Engineer: The target is an N-acetyltransferase from Eubacteriaceae, possibly just one domain of it: MADIQFRPEEMRAVALDGEKVIGECKVSASGRLWLLTHTEVDPAYSGQGIAGKLVDCVVEAARARGLKIHPLCDYAQKRFAVTKAYADVAK

The starting design is a 93-residue minibinder: SAEERFIRTNLRAFRRRLRRLNPAIARRMARFLRRNPEIAREQRRLLEILVRYARENRGEGGEEVSDAWMDIAIDIVVDSFLDNEEEVRLARQ

Structure prediction before any mutation:
Amino acid sequence: MADIQFRPEEMRAVALDGEKVIGECKVSASGRLWLLTHTEVDPAYSGQGIAGKLVDCVVEAARARGLKIHPLCDYAQKRFAVTKAYADVAK
Amino acid sequence: SAEERFIRTNLRAFRRRLRRLNPAIARRMARFLRRNPEIAREQRRLLEILVRYARENRGEGGEEVSDAWMDIAIDIVVDSFLDNEEEVRLARQ
């Protein structure tokens, strides 16, 4: 299915269908704080939980680096509001 | 450049509005940032991200972002400042 990976050089998680990028979750860094600015999934791939997996991927990347995340985009704000597992990186 | 002018304008608006809302925090932050120039650069970067986000995603096309967005930005920046202040304090123990 979709392969999810964090690309530190691009400061985003991407969802891949083969070589095709079908979704992304982008951050901007200020010191040890990541601001989560954009979450998007190609509408043709909607309803498969890909947006949630993209945010999960960014969360794991921040967790591994000892960083905090502040969600700015609408999807990420809703995701963080209901996801207790993100509490350790939520700012 | 137009980008640099946008950032400087909103830095001034940020400082002006923070001084009006909470002058004690404004003075404390200014003093802390003078003593901690790396953190000052990080805080400037944080404000840049916030005002660019508003311009790109919230219809904030003017020279200054709205007061409503500036209040959101102030909350985020002040929270970051308080964390940085505590981290520096603990590092000196």

Where do they meet?

Analyst: The binder's third helix lies across target strand residues Ser28, Ser30, Leu35 and Thr37 and loop residues Gly31 and Leu72. Its fourth helix meets the target's His70 and Lys91, and the binder's Arg58, in a loop, forms a salt bridge with target Asp74. Every structure here is computed, and every outcome reflects a predicted interface score, with no affinity measured.

Engineer: Round one changes the binder's Asn57 to Lys, in helix 3. How does it fare?

Analyst: It is far superior by the score and becomes the running best. Asn57 has no steady contact, whereas the longer lysine rests against target His38 and hydrogen-bonds to it, which probably explains the gain. Elsewhere, binder Trp69 settles on target Leu72 and the Arg58 salt bridge disappears.

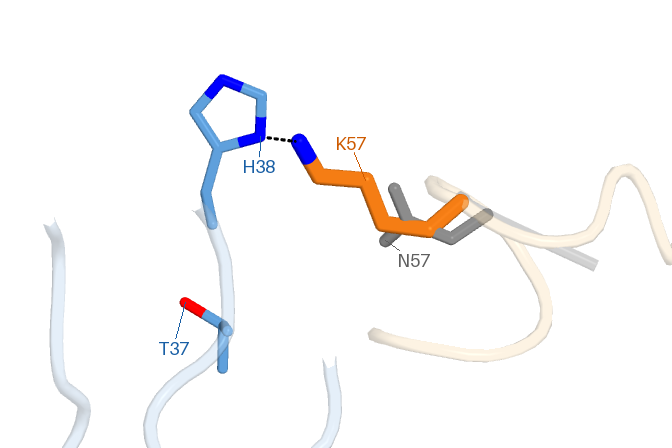
Asn57 to Lys near Thr37 and His38, with the old side chain gray, the new one orange and target residues blue. Each close-up shows one of several predicted models, with close polar atoms joined by dashes; the description keeps to bonds found in a majority of the models.

Engineer: What about Glu42 to Ile, Leu46 to Phe and Asp79 to Met?

Analyst: They are predicted to destabilize the complex severely, and no reliable pose emerges. In helix 3, Glu42 touches target Gly31 and makes a backbone hydrogen bond to Ser30, while Leu46 contacts Ser30 and Leu35. Asp79, in helix 4, only grazes target Lys91. Added bulk or lost charge could be responsible.

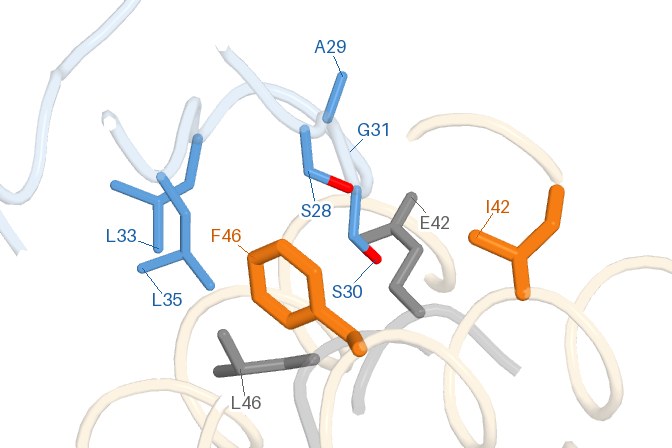
Leu46 to Phe and Glu42 to Ile, with target Ser30, Gly31 and Leu35.

Engineer: And Glu42 to Lys with Tyr53 to Trp?

Analyst: Far inferior by the score, with the binder's placement uncertain. Tyr53, in helix 3, lies on target Thr37 and Leu72 and hydrogen-bonds to the Leu72 backbone. Tryptophan is larger and lacks the hydroxyl, but the charge reversal at 42 may matter too.

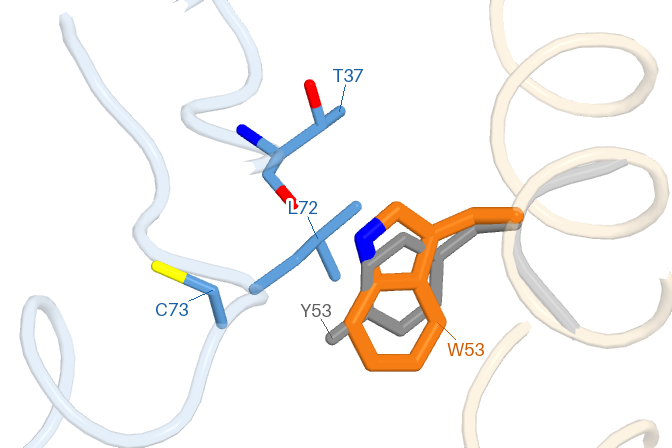
Tyr53 to Trp, overlaid on the earlier pose, with target Thr37, Leu72 and Cys73.

Engineer: Next come Leu46 to Val, Leu50 to Ile and Asp83 to Phe.

Analyst: The prediction is a large destabilization, without a trustworthy pose. The two helix 3 leucines share target Leu35, and Leu50 also reaches target Leu72. Side chains that branch nearer the backbone may fit there less well. Phenylalanine also removes the charge behind Asp83's salt bridge from helix 4 to target Lys91.

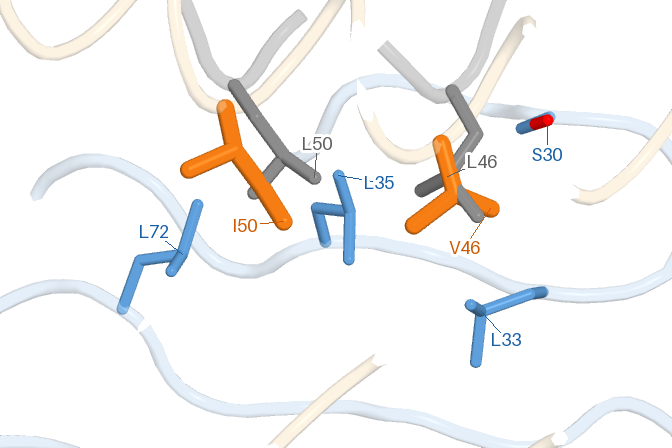
Leu46 to Val and Leu50 to Ile, with target Ser30, Leu35 and Leu72.

Engineer: How do Ile49 to Tyr and Tyr53 to Asn do?

Analyst: By the score they are much inferior, and no dependable arrangement appears. Ile49, in helix 3, sits on target Ser28 and Leu35. A ring might crowd that spot, while asparagine may be too short to replace Tyr53's contacts.

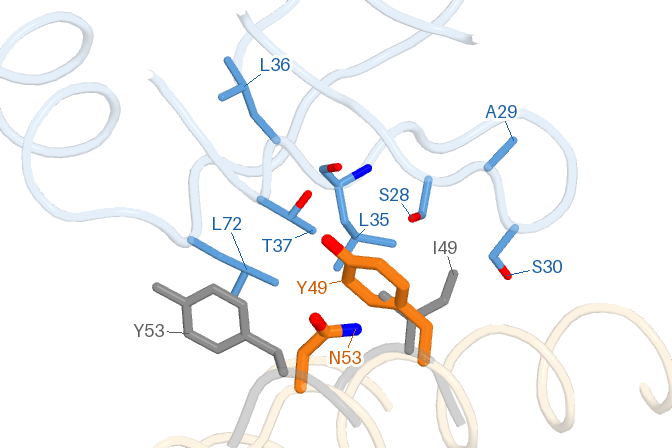
Ile49 to Tyr and Tyr53 to Asn on the earlier pose, with target Ser28, Leu35, Thr37 and Leu72.

Engineer: What does Leu50 to Ile do alone?

Analyst: It is inferior by the score. Isoleucine keeps target Leu35 but loses target Leu72, as does binder Trp69. The Arg58 salt bridge and a backbone hydrogen bond from Leu46 to target Ser30 return without making up the difference. The two side chains are isomers, so leucine's shape seems to be what spans this hydrophobic patch.

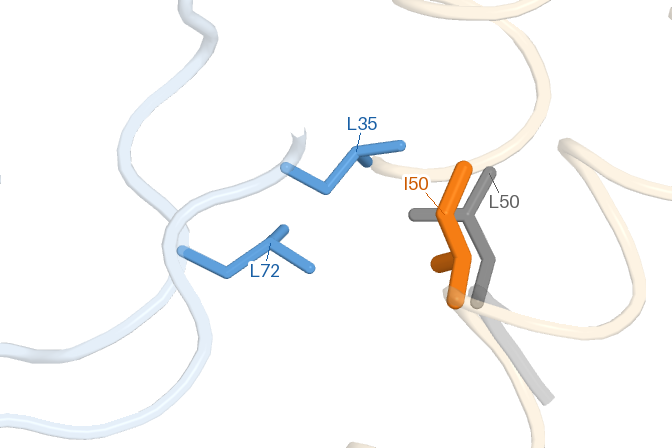
Leu50 to Ile, with target Leu35 and Leu72.

Engineer: And Leu46 to Trp alone?

Analyst: That is predicted to destabilize the complex greatly, leaving the pose unresolved. Leucine's place against target Ser30 and Leu35 probably cannot hold a double ring. With the phenylalanine and valine variants, this suggests a close fit, though only tryptophan is isolated.

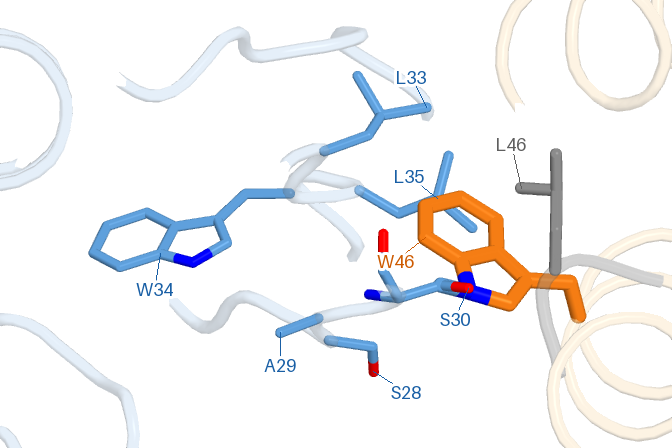
Leu46 to Trp, with target Ser30, Leu33 and Leu35.

Engineer: Now Lys57 to Phe, Asp79 to Tyr and Asp83 to Leu.

Analyst: The trio is far inferior by the score and yields no credible pose. Phenylalanine cannot make Lys57's hydrogen bond to target His38, and both negative charges beside target Lys91 are gone. Either loss could contribute.

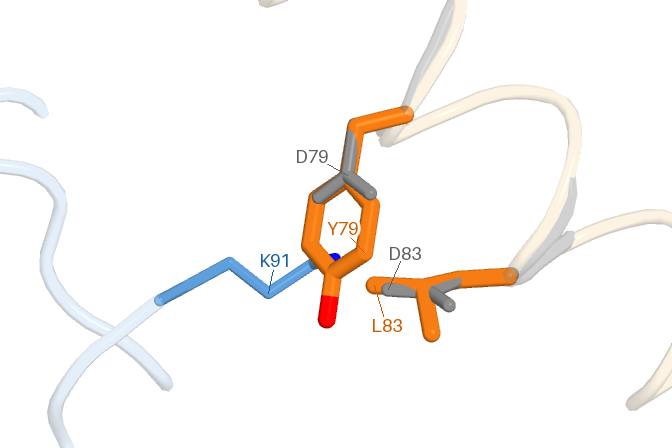
Asp79 to Tyr and Asp83 to Leu, placed on the earlier pose, with target Lys91.

Engineer: What about Asn22 to His and Gly61 to Thr?

Analyst: The pair is predicted to stabilize the complex and joins Lys57 in the running best. Both sit in binder loops, without steady target contact before or after, so the contacts don't explain it. Replacing glycine might stiffen a loop, but neither edit is isolated.

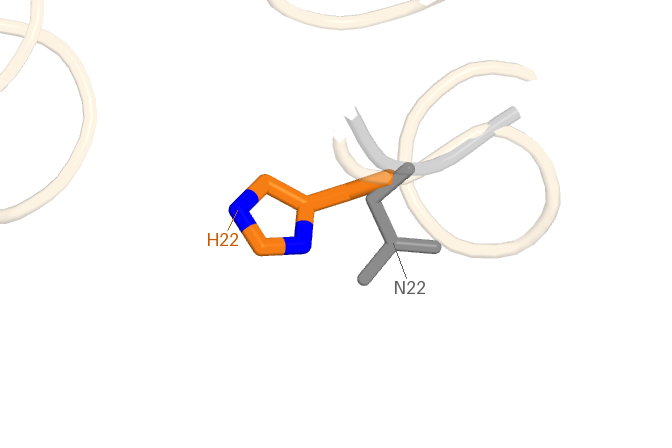
Asn22 to His, with no target residue near enough to draw.

Engineer: How does Asp79 to Tyr fare by itself?

Analyst: A large destabilization is predicted, with no reliable docking. Asp79 only brushes target Lys91, so direct contact hardly accounts for that. A small acidic group may suit the lysine's surroundings better than a bulky neutral one, which would also fit the methionine variant.

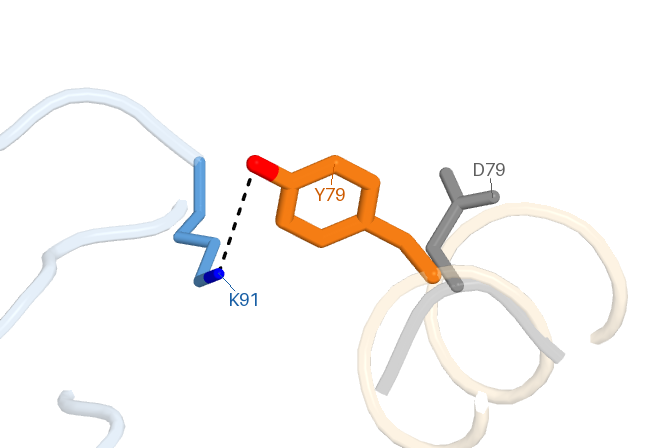
Asp79 to Tyr, with target Lys91.

Engineer: Then Arg45 to Leu, Tyr53 to Gln and Ile76 to Arg?

Analyst: Much inferior by the score, and the pose is uncertain. In the running best, Arg45 in helix 3 touches target Ser30 and hydrogen-bonds to the Ala29 backbone, which a leucine side chain cannot do. Tyr53 now bonds to the backbone of target Cys73 as well as Leu72, and Ile76 in helix 4 leans on target His70. All three contact points change together, so the cause stays open.

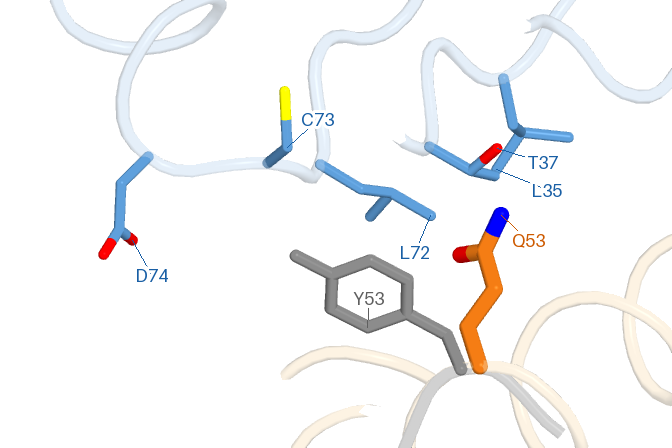
Tyr53 to Gln, superimposed on the earlier pose, with target Thr37, Leu72 and Cys73.

Engineer: What happens with Ser80 to Ala?

Analyst: The score is essentially unchanged, and the running best keeps serine. This helix 4 residue skims target Lys91, while alanine makes no steady contact. The hydroxyl appears to contribute little.

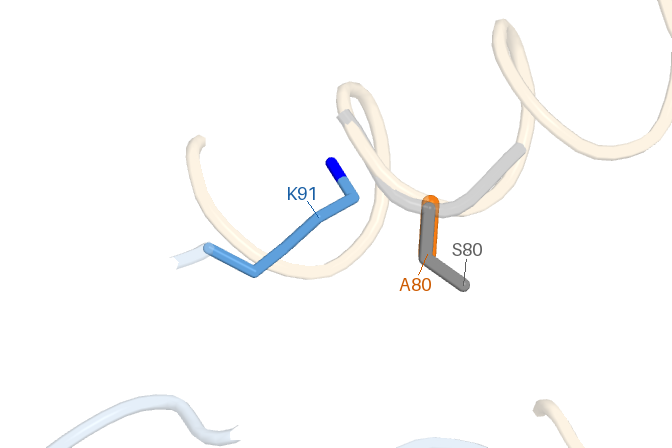
Ser80 to Ala, with target Lys91.

Engineer: And Glu42 to Gln, Tyr53 to Arg and Ile76 to Leu?

Analyst: They are predicted to destabilize the complex heavily, and the binder finds no clear position. Glutamine near target Gly31 and leucine at target His70 are chemically mild changes. Exchanging the flat ring on target Thr37 and Leu72 for a flexible, charged chain is the more drastic one, though that doesn't prove it responsible.

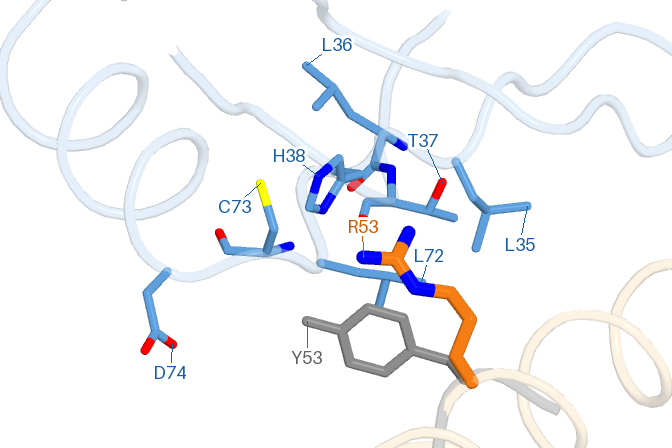
Tyr53 to Arg on the earlier pose, with target Thr37, Leu72 and Cys73.

Engineer: How about Ile49 to Leu with Ile76 to Val?

Analyst: These come out far inferior by the score, with no convincing pose. Leucine moves the branch that meets target Ser28 and Leu35, and valine offers target His70 one carbon fewer. Both stay hydrophobic, so at least one position seems sensitive to exact shape.

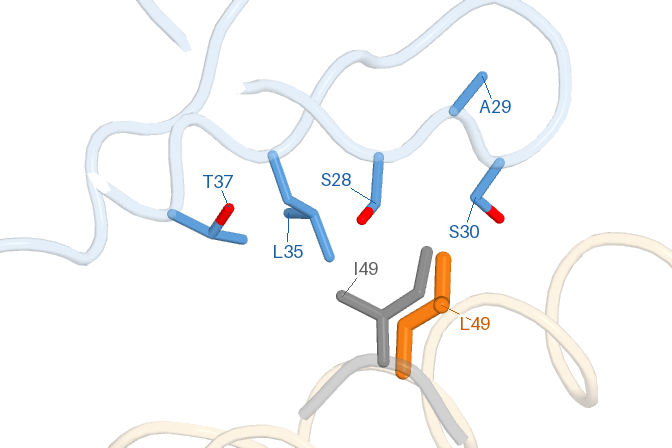
Ile49 to Leu, with target Ser28, Leu35 and Thr37.

Engineer: Next are Arg45 to Asn and Tyr53 to Arg.

Analyst: The complex is predicted to be greatly destabilized, its arrangement unresolved. Asparagine can hydrogen-bond but may fall short of the target's Ala29 backbone. Arginine at 53 again removes the ring from target Thr37 and Leu72, and the two effects can't be separated.

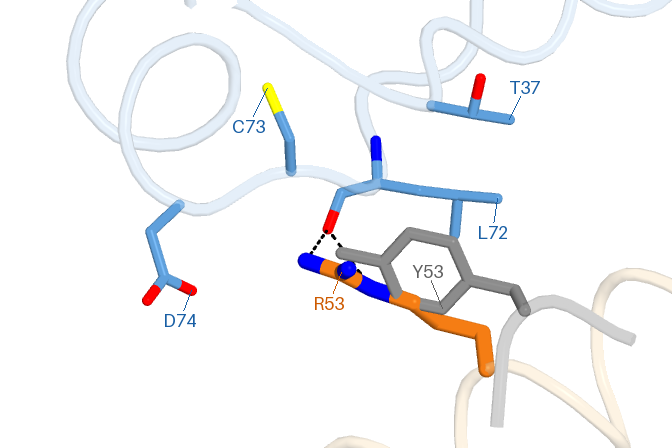
Tyr53 to Arg, with target Thr37, Leu72, Cys73 and Asp74.

Engineer: What of Ala68 to Ser, Ile72 to Lys and Arg92 to Ala?

Analyst: They are far superior by the score, and all three enter the running best. None of these helix 4 positions has a steady contact beforehand. Afterwards the binder's Lys72 lightly touches target His70, Leu72 and Gln77, while Ser68 and Ala92 still make no steady contact. Binder Tyr53 also gains packing against target Cys73. Lysine may suit this partly polar edge, but such light contacts explain little, and no single edit can take the credit.

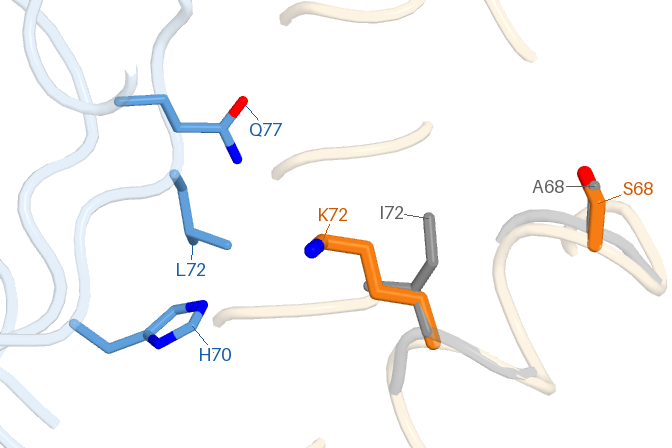
Ile72 to Lys and Ala68 to Ser, with target His70, Leu72 and Gln77.

Engineer: Now Ile49 to Met, Leu50 to Val and Tyr53 to Glu.

Analyst: A large destabilization is the prediction, with no dependable pose. These edits rework the patch over target Leu35 and Leu72. Valine branches early, like the isoleucine that loses target Leu72, and methionine is more flexible than Ile49. Glutamate probably suits the target's backbone carbonyls poorly, since it cannot donate a hydrogen bond.

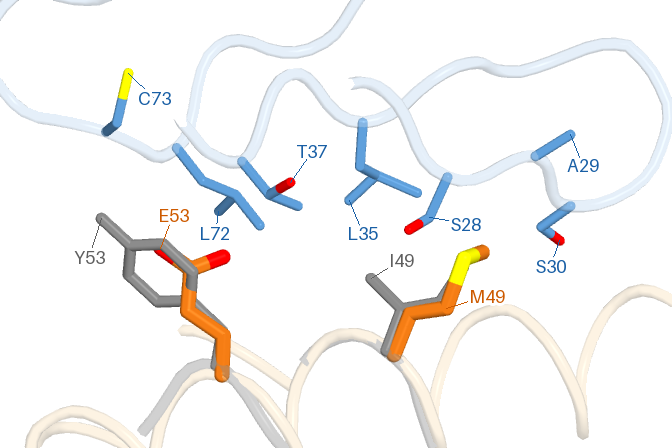
Tyr53 to Glu and Ile49 to Met, overlaid on the earlier pose, with target Ser28, Leu35, Leu72 and Cys73.

Engineer: And Ile49 to Tyr with Tyr53 to Lys?

Analyst: That variant is greatly inferior by the score and cannot be placed with confidence. A ring at 49 may again crowd target Ser28 and Leu35. Lysine can donate hydrogen bonds but lacks tyrosine's broad face for target Thr37, Leu72 and Cys73.

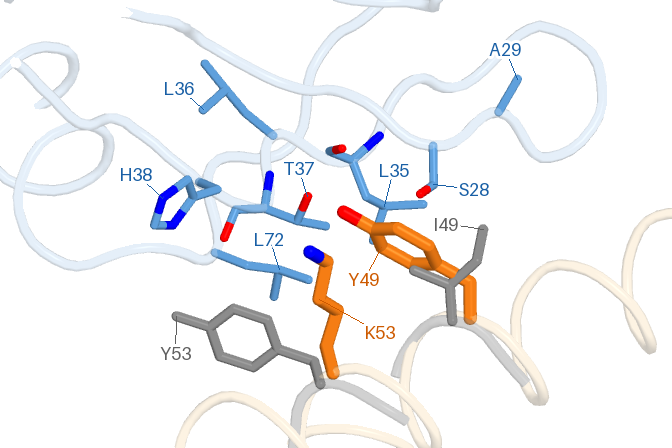
Ile49 to Tyr and Tyr53 to Lys on the earlier pose, with target Ser28, Leu35, Thr37 and Leu72.

Engineer: How do Glu42 to Gln and Ile49 to Gly fare?

Analyst: They are predicted to destabilize the complex severely, with no settled pose. Glycine removes the side chain covering target Ser28 and Leu35 and tends to loosen helices. Losing the charge beside target Ser30 and Gly31 could also count.

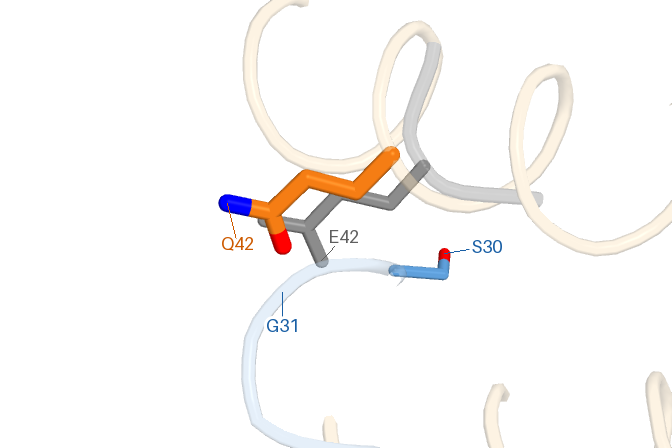
Glu42 to Gln, with target Ser30 and Gly31.

Engineer: Which design is best overall?

Analyst: The one carrying Asn22 to His, Asn57 to Lys, Gly61 to Thr, Ala68 to Ser, Ile72 to Lys and Arg92 to Ala. It is far superior to the start by the score, and its interface is predicted with confidence.

Its sequence is: SAEERFIRTNLRAFRRRLRRLHPAIARRMARFLRRNPEIAREQRRLLEILVRYAREKRGETGEEVSDSWMDKAIDIVVDSFLDNEEEVRLAAQ

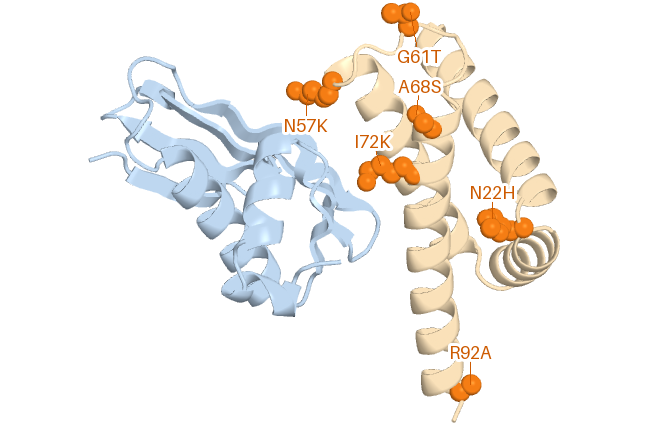
The whole final complex, with the target pale blue, the binder pale orange and side chains that differ from the start as orange spheres.

Engineer: So what does this target want from a binder?

Analyst: The predictions favor a closely fitted hydrophobic stripe on helix 3, with Leu46, Ile49 and Leu50 around target Leu35, and Leu50 also reaching target Leu72. Beside it they favor Tyr53, whose ring covers target Thr37, Leu72 and Cys73 while it hydrogen-bonds to that loop's backbone. Polar residues flank the stripe: Glu42 and Arg45 at target Ser30, and Lys57 reaching target His38. From helix 4, Trp69 and Ile76 cover target Leu72 and His70, while Asp79 and Asp83 both form salt bridges with target Lys91 in the final model.

Single edits argue for lysine at 57 and against tryptophan at 46, isoleucine at 50 and tyrosine at 79. Replacing Glu42, Arg45, Ile49, Tyr53, Ile76 or Asp83 also looks risky, though those change only in combinations. The predicted gains all come from keeping this core and editing positions that have no steady target contact beforehand.